Side-chain swaps in a nanobody designed against a ChrR-like cupin protein

The target is a bacterial ChrR-like cupin domain-containing protein.

Target sequence: MRILLATVAVIAALSPATAQTGQSHSTASDHAIYLNFQDMKWDKTVPELGAGSPEITILHVDQKTGATKLMIRVPQNFHVPKHWHTANETHTVVSGTFIMAHDGNREELGPGSFNYVPSKLVHEAWTKPDEGTLLFITVDGPWDVHWVEGPPKGPSN

Starting nanobody, numbered sequentially like the target: EVQLVESGGGQVETGGSLRLSCQASGSNVNFYSMAWFRQRPGKEREFVATISAGDGYATYGSSVKGRFTISRDNAKSTVYLQMNSLKPEDTAVYYCYAMYGGSSSWGQGTQVTVSS

Backbone model:
Amino acid sequence: MRILLATVAVIAALSPATAQTGQSHSTASDHAIYLNFQDMKWDKTVPELGAGSPEITILHVDQKTGATKLMIRVPQNFHVPKHWHTANETHTVVSGTFIMAHDGNREELGPGSFNYVPSKLVHEAWTKPDEGTLLFITVDGPWDVHWVEGPPKGPSN
Amino acid sequence: EVQLVESGGGQVETGGSLRLSCQASGSNVNFYSMAWFRQRPGKEREFVATISAGDGYATYGSSVKGRFTISRDNAKSTVYLQMNSLKPEDTAVYYCYAMYGGSSSWGQGTQVTVSS
Repeated sequence: MRILLATVAVIAALSPATAQTGQSHSTASDHAIYLNFQDMKWDKTVPELGAGSPEITILHVDQKTGATKLMIRVPQNFHVPKHWHTANETHTVVSGTFIMAHDGNREELGPGSFNYVPSKLVHEAWTKPDEGTLLFITVDGPWDVHWVEGPPKGPSN
Repeated sequence: EVQLVESGGGQVETGGSLRLSCQASGSNVNFYSMAWFRQRPGKEREFVATISAGDGYATYGSSVKGRFTISRDNAKSTVYLQMNSLKPEDTAVYYCYAMYGGSSSWGQGTQVTVSS
């Protein structure tokens, strides 16, 4: 089952996808899921940006809690504005560099790195000017976003 | 997917009050964070207020803090913006915004005009 949202006047946001139907097909709560990277299905979060849009793949959603596992690939030279989440979030960098900041502290995180972003902590992020970033993300509840100044506007030129 | 319909806009004098409503419909509406943004004449869209789905935790833009209150009624799938002590610079189109699971929606907007 898939939540289909995005077809109304969407300006800037991550597009939804429910858990993919790869090697598992019935109820996600009862079954293991095995999915190779090349078989993942990606949705643009800001379709009007075309190739400049981040893309997500929702890998698993716990139906009781809404806890979500996903990957996002963020294009080069991209700014994720200040935001917070209702639930606790983790990022693992799969490839590229993810630059994250909170409270004026800034960290460059390379492949294999981990970070934990607690509930309601305002944070901000960037990718390098010449390299995109692939992240694995967990959230221990429904994956929402609360923008502090507004949603992303796309890559800087 | 959610659809958002705003109401409650209109014209009011400086110092007055208005209450905006945004009704959400669709799947998983109670998981969505809900927010208000506004676009003042000649300006870019700016953040006004946001409220979490579960615990009702809210934050505000600095220009409205103390004057505006966001709230939600999950039983009615509705978010409200109570606007008090209105000023002419609050004149704008106010947009409801919702976000969950990488998906977002905007309402069509409702005009608020604050006269001197």

Every structure and binding outcome here comes from prediction, and none from measurement.

Candidate 1 is p.Thr59Arg/p.Ser104His. Binder Thr59, in CDR2, rests on target Trp84, while Ser104, in CDR3, grazes target Leu14. In silico, affinity declines relative to the incumbent, here the starting design. The pose shifts, with Arg59 still on Trp84 and His104 meeting target Val46 and hydrogen-bonding to Glu48. These contacts do not explain the decline.

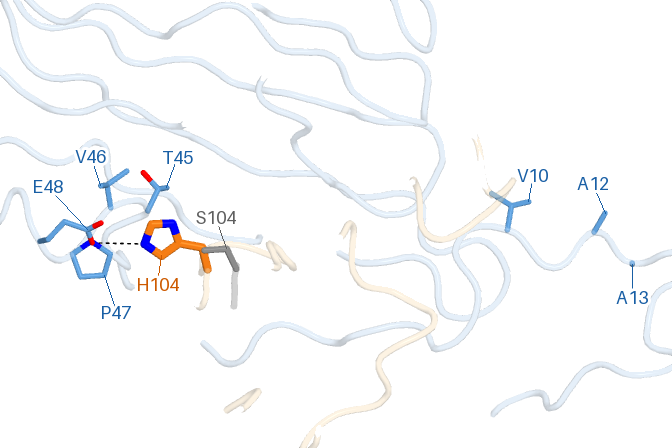
The p.Ser104His site, with the old side chain gray, the new one orange, and target residues including Val46 and Glu48 blue. Here and below, any dashes link polar atoms that lie close in one sampled model; the text goes by what most predictions agree on, which may be fewer bonds.

Candidate 2 is p.Phe31Leu/p.Ser52Arg. Binder Phe31, in CDR1, lies against target Pro142, and Ser52, in CDR2, against target Trp84 and Thr86. Predicted affinity is badly compromised, and no reliable pose emerges. Leucine gives up an aromatic face suited to proline, and arginine may be too long for the serine's space. Either could be responsible.

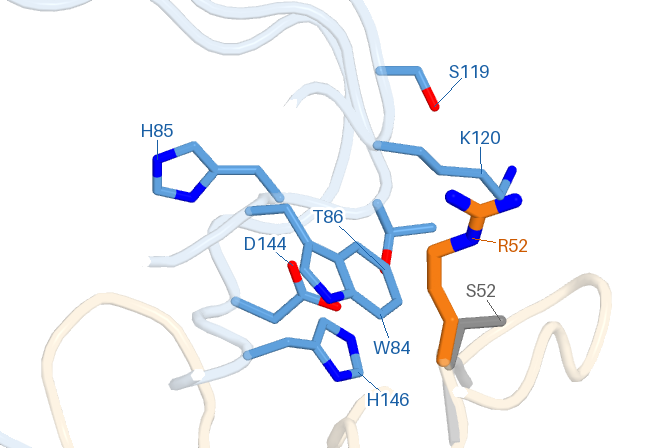
Swap p.Ser52Arg overlaid on the incumbent's pose, with target Trp84, Thr86 and His146.

Candidate 3 is p.Met99Val/p.Gly101Glu/p.Ser104Phe, all in CDR3. Binder Met99 touches target Val145, Gly101 makes a backbone-to-backbone hydrogen bond with target Trp143, and Ser104 brushes target Leu14. The modelled grip loosens sharply, leaving the placement uncertain. Valine may fall short of Val145, or glutamate may put a charge in nonpolar surroundings.

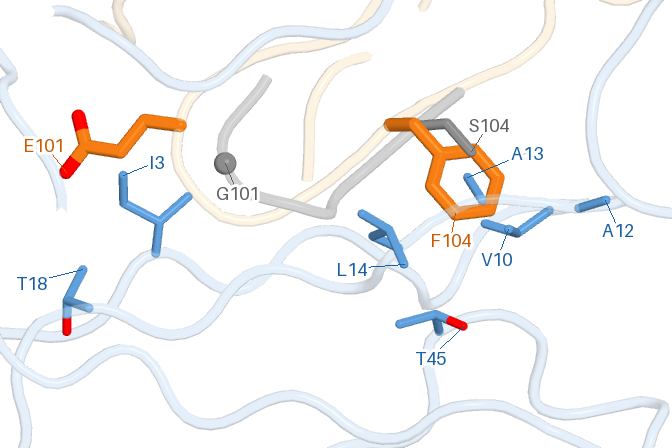
Swaps p.Gly101Glu/p.Ser104Phe overlaid on the incumbent's pose, with target Ile3, Leu14 and Thr45.

Candidate 4 is p.Met34Arg/p.Thr59Arg/p.Ser104His. Binder Met34, in CDR1, has no consistent target contact, Thr59 rests on target Trp84, and Ser104 grazes target Leu14. This form is predicted to perform far better than the incumbent and replaces it, carrying all three swaps forward. In a shifted pose, Arg59 stays on Trp84, His104 hydrogen-bonds to target Glu48, and binder Met99 also reaches target Trp147. Only p.Met34Arg separates this from candidate 1, so it makes the difference in this background. Yet Arg34 has no consistent target contact either. Its effect may be indirect, perhaps through the way the loops sit.

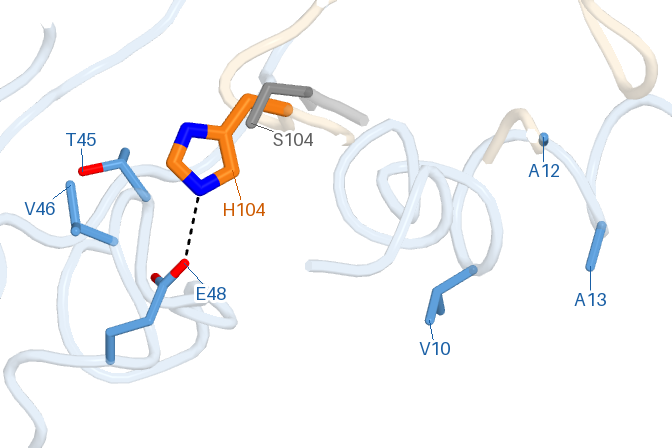
The p.Ser104His site with target Thr45, Val46 and Glu48.

Candidate 5 is p.Ala53Arg/p.Asp55Arg, both in CDR2. Binder Ala53 skims target Thr86, and Asp55 forms a salt bridge with target Lys120. Against the incumbent, the variant loses heavily on predicted affinity, with no dependable pose. Two new positive charges near a lysine probably turn attraction into repulsion.

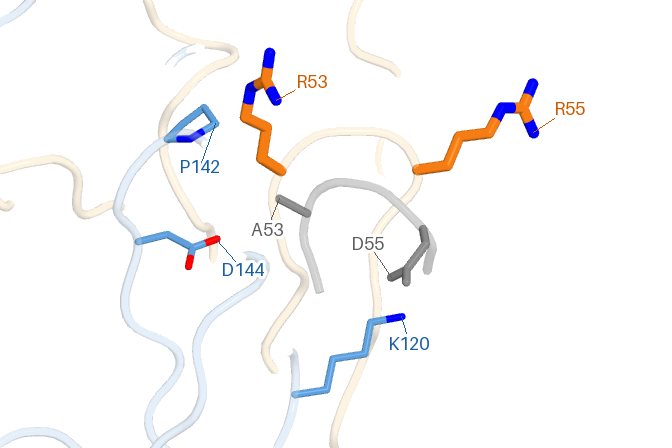
Swaps p.Ala53Arg/p.Asp55Arg with target Lys120, Pro142 and Asp144.

Candidate 6 is p.Phe31Leu/p.Ile51Leu/p.Tyr57Val. Binder Phe31 now touches target Gly66 and Pro142. In CDR2, Ile51 grazes target His146, and Tyr57 lies against target Trp84 and Lys120. Computed affinity falls far below the incumbent's, and the binding position is unresolved. Losing two aromatic rings plausibly strips packing from two separate patches.

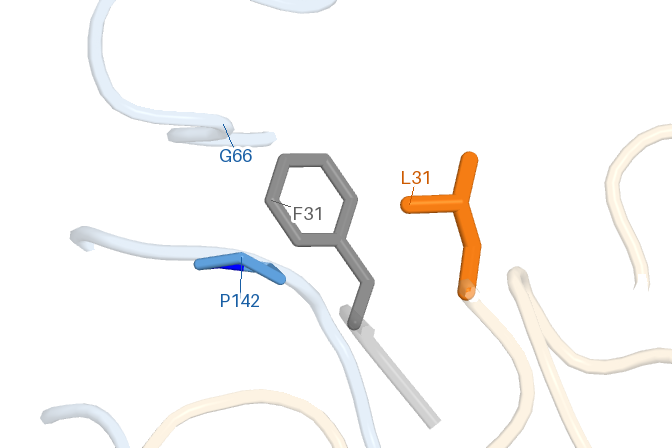
The p.Phe31Leu site with target Gly66 and Pro142.

Candidate 7 is p.Gly54Asn/p.Tyr57Leu/p.Arg59Thr, all in CDR2. Binder Gly54 brushes target Thr86, Tyr57 contacts target Trp84 and Lys120, and Arg59 also leans on Trp84. Predicted affinity is severely compromised, without a trustworthy pose. Thr59 already sat on Trp84 in the starting design, so suspicion falls more on the missing tyrosine ring or the loss of glycine's flexibility.

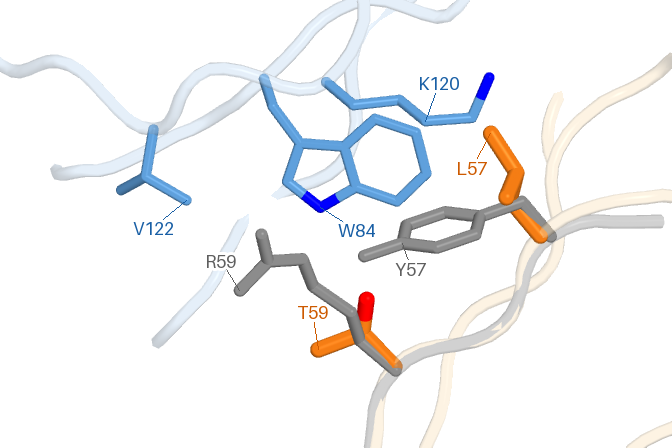
Swaps p.Tyr57Leu/p.Arg59Thr overlaid on the incumbent's pose, with target Trp84, Lys120 and Val122.

Candidate 8 is p.Phe31Trp/p.Gly101Leu. Binder Phe31 touches target Gly66 and Pro142, and Gly101 bonds through its backbone to target Trp143. The modelled grip tightens, and this becomes the incumbent with both swaps kept. Trp31 retains the old contacts and extends to target Gln63 and Thr65. Leu101 preserves the backbone bond and adds packing against target Ile58. Both seem to bury more surface without sacrificing what was there, though their contributions cannot be separated.

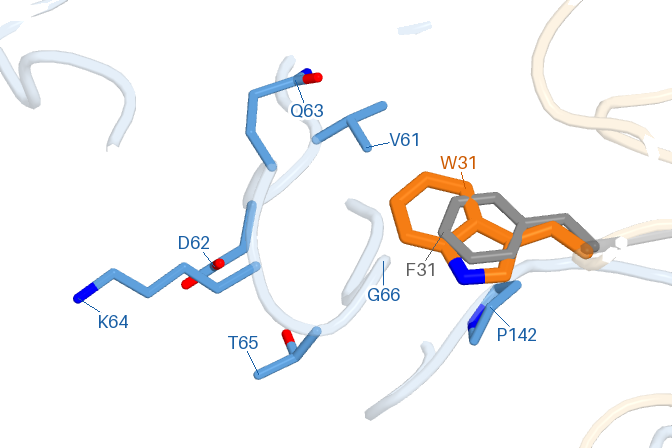
The p.Phe31Trp site with target Gln63, Thr65, Gly66 and Pro142.

Candidate 9 is p.Ser27His/p.Tyr97Gln/p.Gly102Tyr. Binder Ser27, in CDR1, has no regular target contact. In CDR3, Tyr97 both packs against and hydrogen-bonds to target Trp147, while Gly102 skims target Thr45, Ile56 and Trp143. This form is expected to perform far worse than the incumbent, and it finds no clear pose. Glutamine cannot reproduce the ring packing, and a tyrosine may not fit where glycine sat.

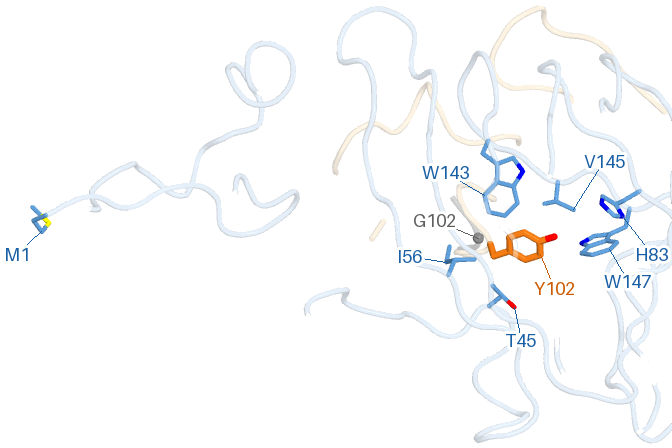
The p.Gly102Tyr site with target Thr45, Ile56 and Trp143.

Candidate 10 is p.Ser33Pro/p.Tyr97Arg/p.Tyr100Asp. Binder Ser33, in CDR1, nestles against target Asp144 and His146 and hydrogen-bonds to the backbone of Val145. Tyr97 engages target Trp147, and Tyr100, in CDR3, covers target Pro142. The variant loses to the incumbent by a wide margin on computed affinity, and its placement is unreliable. Proline cannot donate a hydrogen bond, and both rings give way to charges, so there are several plausible causes.

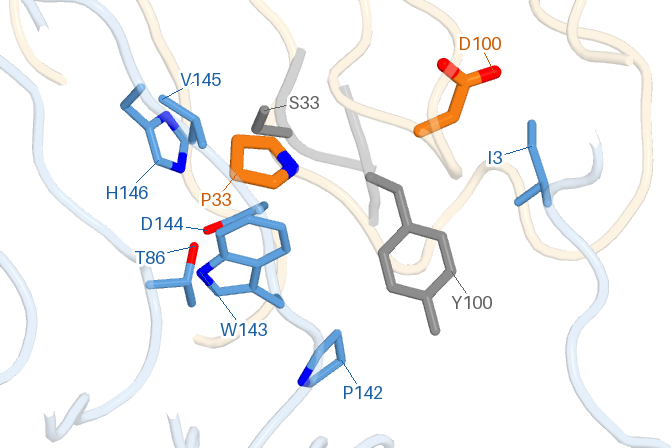
Swaps p.Ser33Pro/p.Tyr100Asp overlaid on the incumbent's pose, with target Pro142, Asp144, Val145 and His146.

Candidate 11 is p.Ser33His/p.Tyr97Trp. Binder Ser33 sits against target Asp144 to His146, and Tyr97 against target Trp147. In silico, affinity drops steeply from the incumbent's, with no settled pose. Both replacements are larger, so crowding along this stretch of target is a reasonable guess.

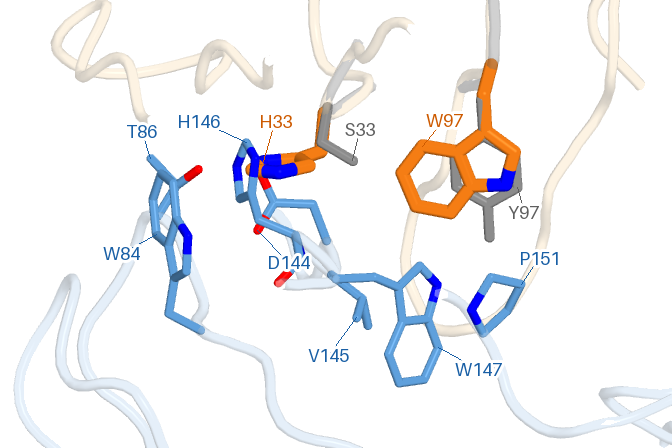
Swaps p.Ser33His/p.Tyr97Trp overlaid on the incumbent's pose, with target Asp144, His146 and Trp147.

Candidate 12 is p.Ile51Leu/p.Tyr100Lys. Binder Ile51 grazes target His146, and Tyr100 covers target Pro142. Predicted affinity is compromised. Leu51 still grazes His146, but Lys100 finds no lasting partner, and the pose moves. Binder Tyr32 picks up target Pro142 and Trp143, and binder Ser52 hydrogen-bonds to target Thr86. Meanwhile, binder Thr50 and Ser52 leave target Trp84, and Leu101 loses its backbone bond to Trp143. The missing ring is the likelier cause, and the new contacts apparently fail to compensate.

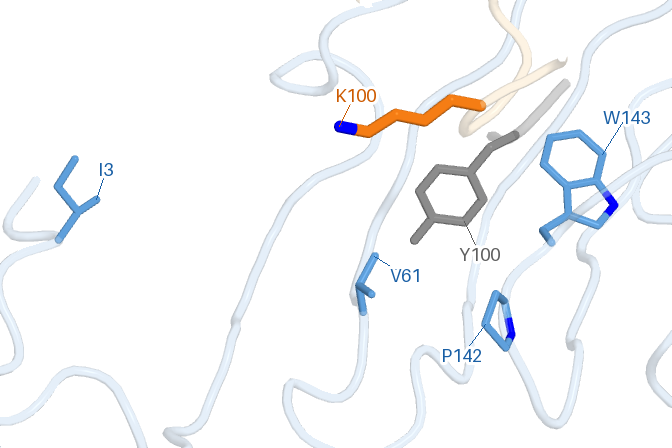
The p.Tyr100Lys site with target Pro142 and Trp143.

Candidate 13 is p.Ser33Phe/p.Ser52Asp/p.Tyr97Phe. Binder Ser33 meets target Asp144 to His146, Ser52 meets target Trp84 and Thr86, and Tyr97 bonds to target Trp147. The computed grip loosens greatly, and no convincing pose remains. The swaps remove the hydroxyls at 33 and 97, probably costing their hydrogen bonds, and add bulk or charge where small serines sat.

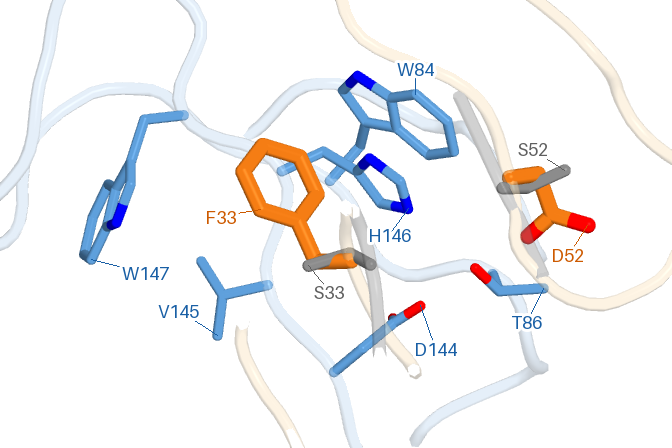
Swaps p.Ser33Phe/p.Ser52Asp overlaid on the incumbent's pose, with target Trp84, Thr86, Asp144 and His146.

Candidate 14 is p.Ser52Ile/p.Tyr57Glu/p.Tyr100Phe. Binder Ser52 touches target Trp84 and Thr86, Tyr57 touches target Trp84 and Lys120, and Tyr100 touches target Pro142. The model has this form performing far worse than the incumbent and cannot place it reliably. Phe100 keeps its ring, so disruption around Trp84 seems more likely, even though glutamate could in principle pair with Lys120.

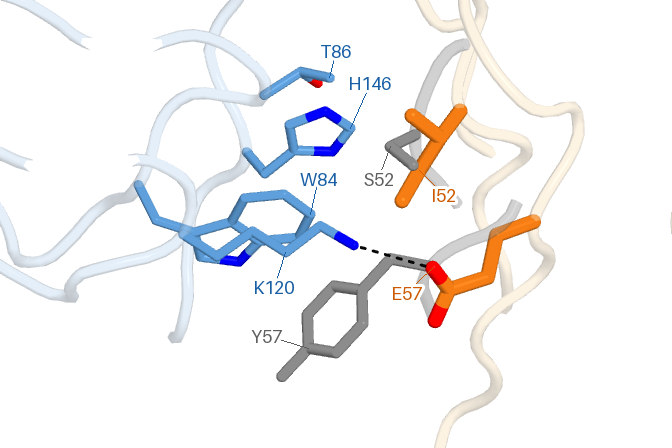
Swaps p.Ser52Ile/p.Tyr57Glu with target Trp84, Thr86 and Lys120.

Candidate 15 is p.Asp55Leu/p.Tyr97Phe/p.Tyr100Gln. Binder Asp55 pairs with target Lys120, Tyr97 with target Trp147, and Tyr100 with target Pro142. Against the incumbent, the variant loses badly on predicted affinity, and its pose is undetermined. Giving up a salt bridge, a hydrogen-bonding hydroxyl and a ring together is probably too much.

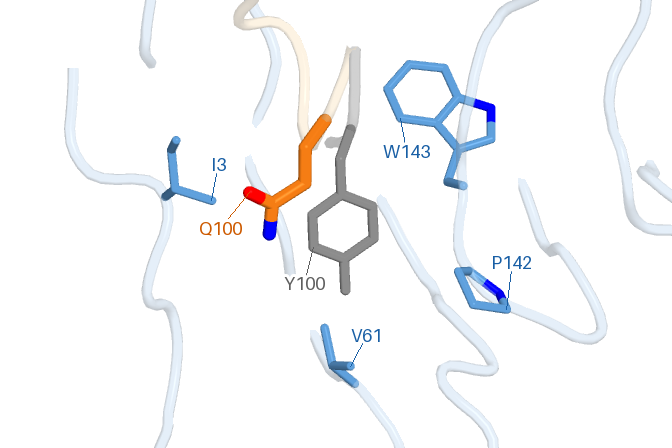
Swap p.Tyr100Gln overlaid on the incumbent's pose, with target Pro142 and Trp143.

Candidate 16 is p.Ser33Thr/p.Ile51Met. Binder Ser33 contacts target Asp144 and His146 and bonds to the Val145 backbone, while Ile51 brushes His146. In silico, affinity declines sharply relative to the incumbent. In a shifted pose, Thr33 keeps only His146, which Met51 still just brushes. Binder Ser52 gains hydrogen bonds to target Thr86 and His146, but it and binder Thr50 come off target Trp84. Even threonine's extra methyl may be too much at 33, although Met51 could contribute, since Trp84 packing also suffers in candidate 12, which changes position 51 too.

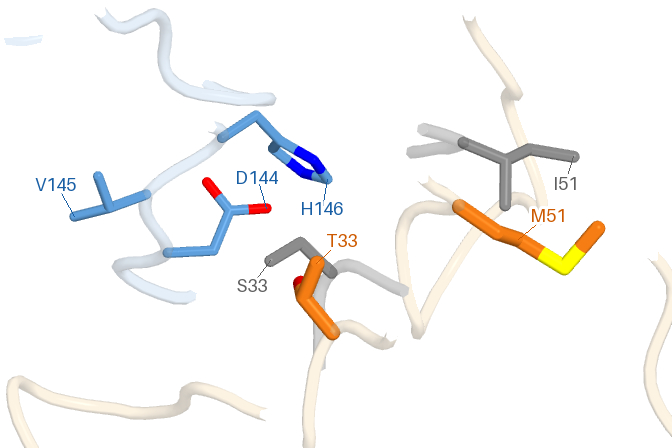
Swaps p.Ser33Thr/p.Ile51Met with target Asp144, Val145 and His146.

The best design overall is candidate 8, which differs from the start by p.Phe31Trp/p.Met34Arg/p.Thr59Arg/p.Gly101Leu/p.Ser104His. It is predicted to bind far better than the starting nanobody, with a confidently modelled interface.

Final sequence: EVQLVESGGGQVETGGSLRLSCQASGSNVNWYSRAWFRQRPGKEREFVATISAGDGYARYGSSVKGRFTISRDNAKSTVYLQMNSLKPEDTAVYYCYAMYLGSHSWGQGTQVTVSS

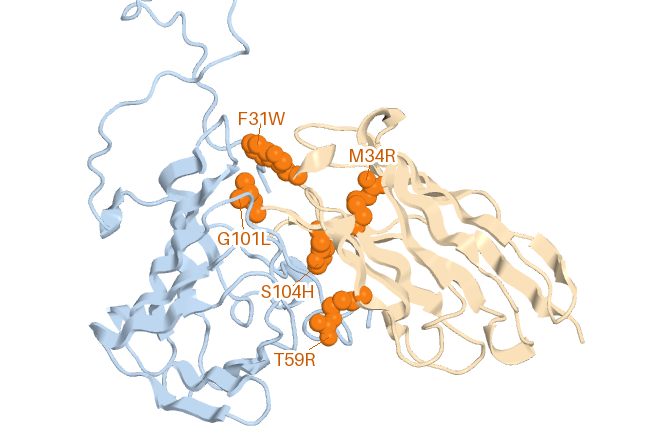
The whole final complex, with the target pale blue, the binder pale orange, and side chains that differ from the start as orange spheres.

The predictions favor a binder that follows the target from Pro142 to Pro151. That means rings at binder positions 31 and 100 against Pro142, a small serine at 33 bonding to the Val145 backbone, and Met99 and Tyr97 at Trp147. Leucine at 101 reaches target Ile58 while keeping the backbone bond to Trp143. Binder framework residues Phe47 and Phe37 cover target Val148 to Pro151, though neither is varied here.

Around target Trp84, the predictions favor small hydroxyl residues at binder positions 50 and 52 and tyrosine at 57, with aspartate at 55 facing target Lys120. Alongside binder Arg59 and His104, they also favor Arg34, for reasons its contacts do not reveal.

They disfavor enlarging binder Ser33 or Ser52, trading interface rings for aliphatic or charged side chains, removing the Tyr97 hydroxyl, and putting positive charge near target Lys120. Because these swaps come in groups, each warning is an inference from a pattern and not a verdict on a single residue.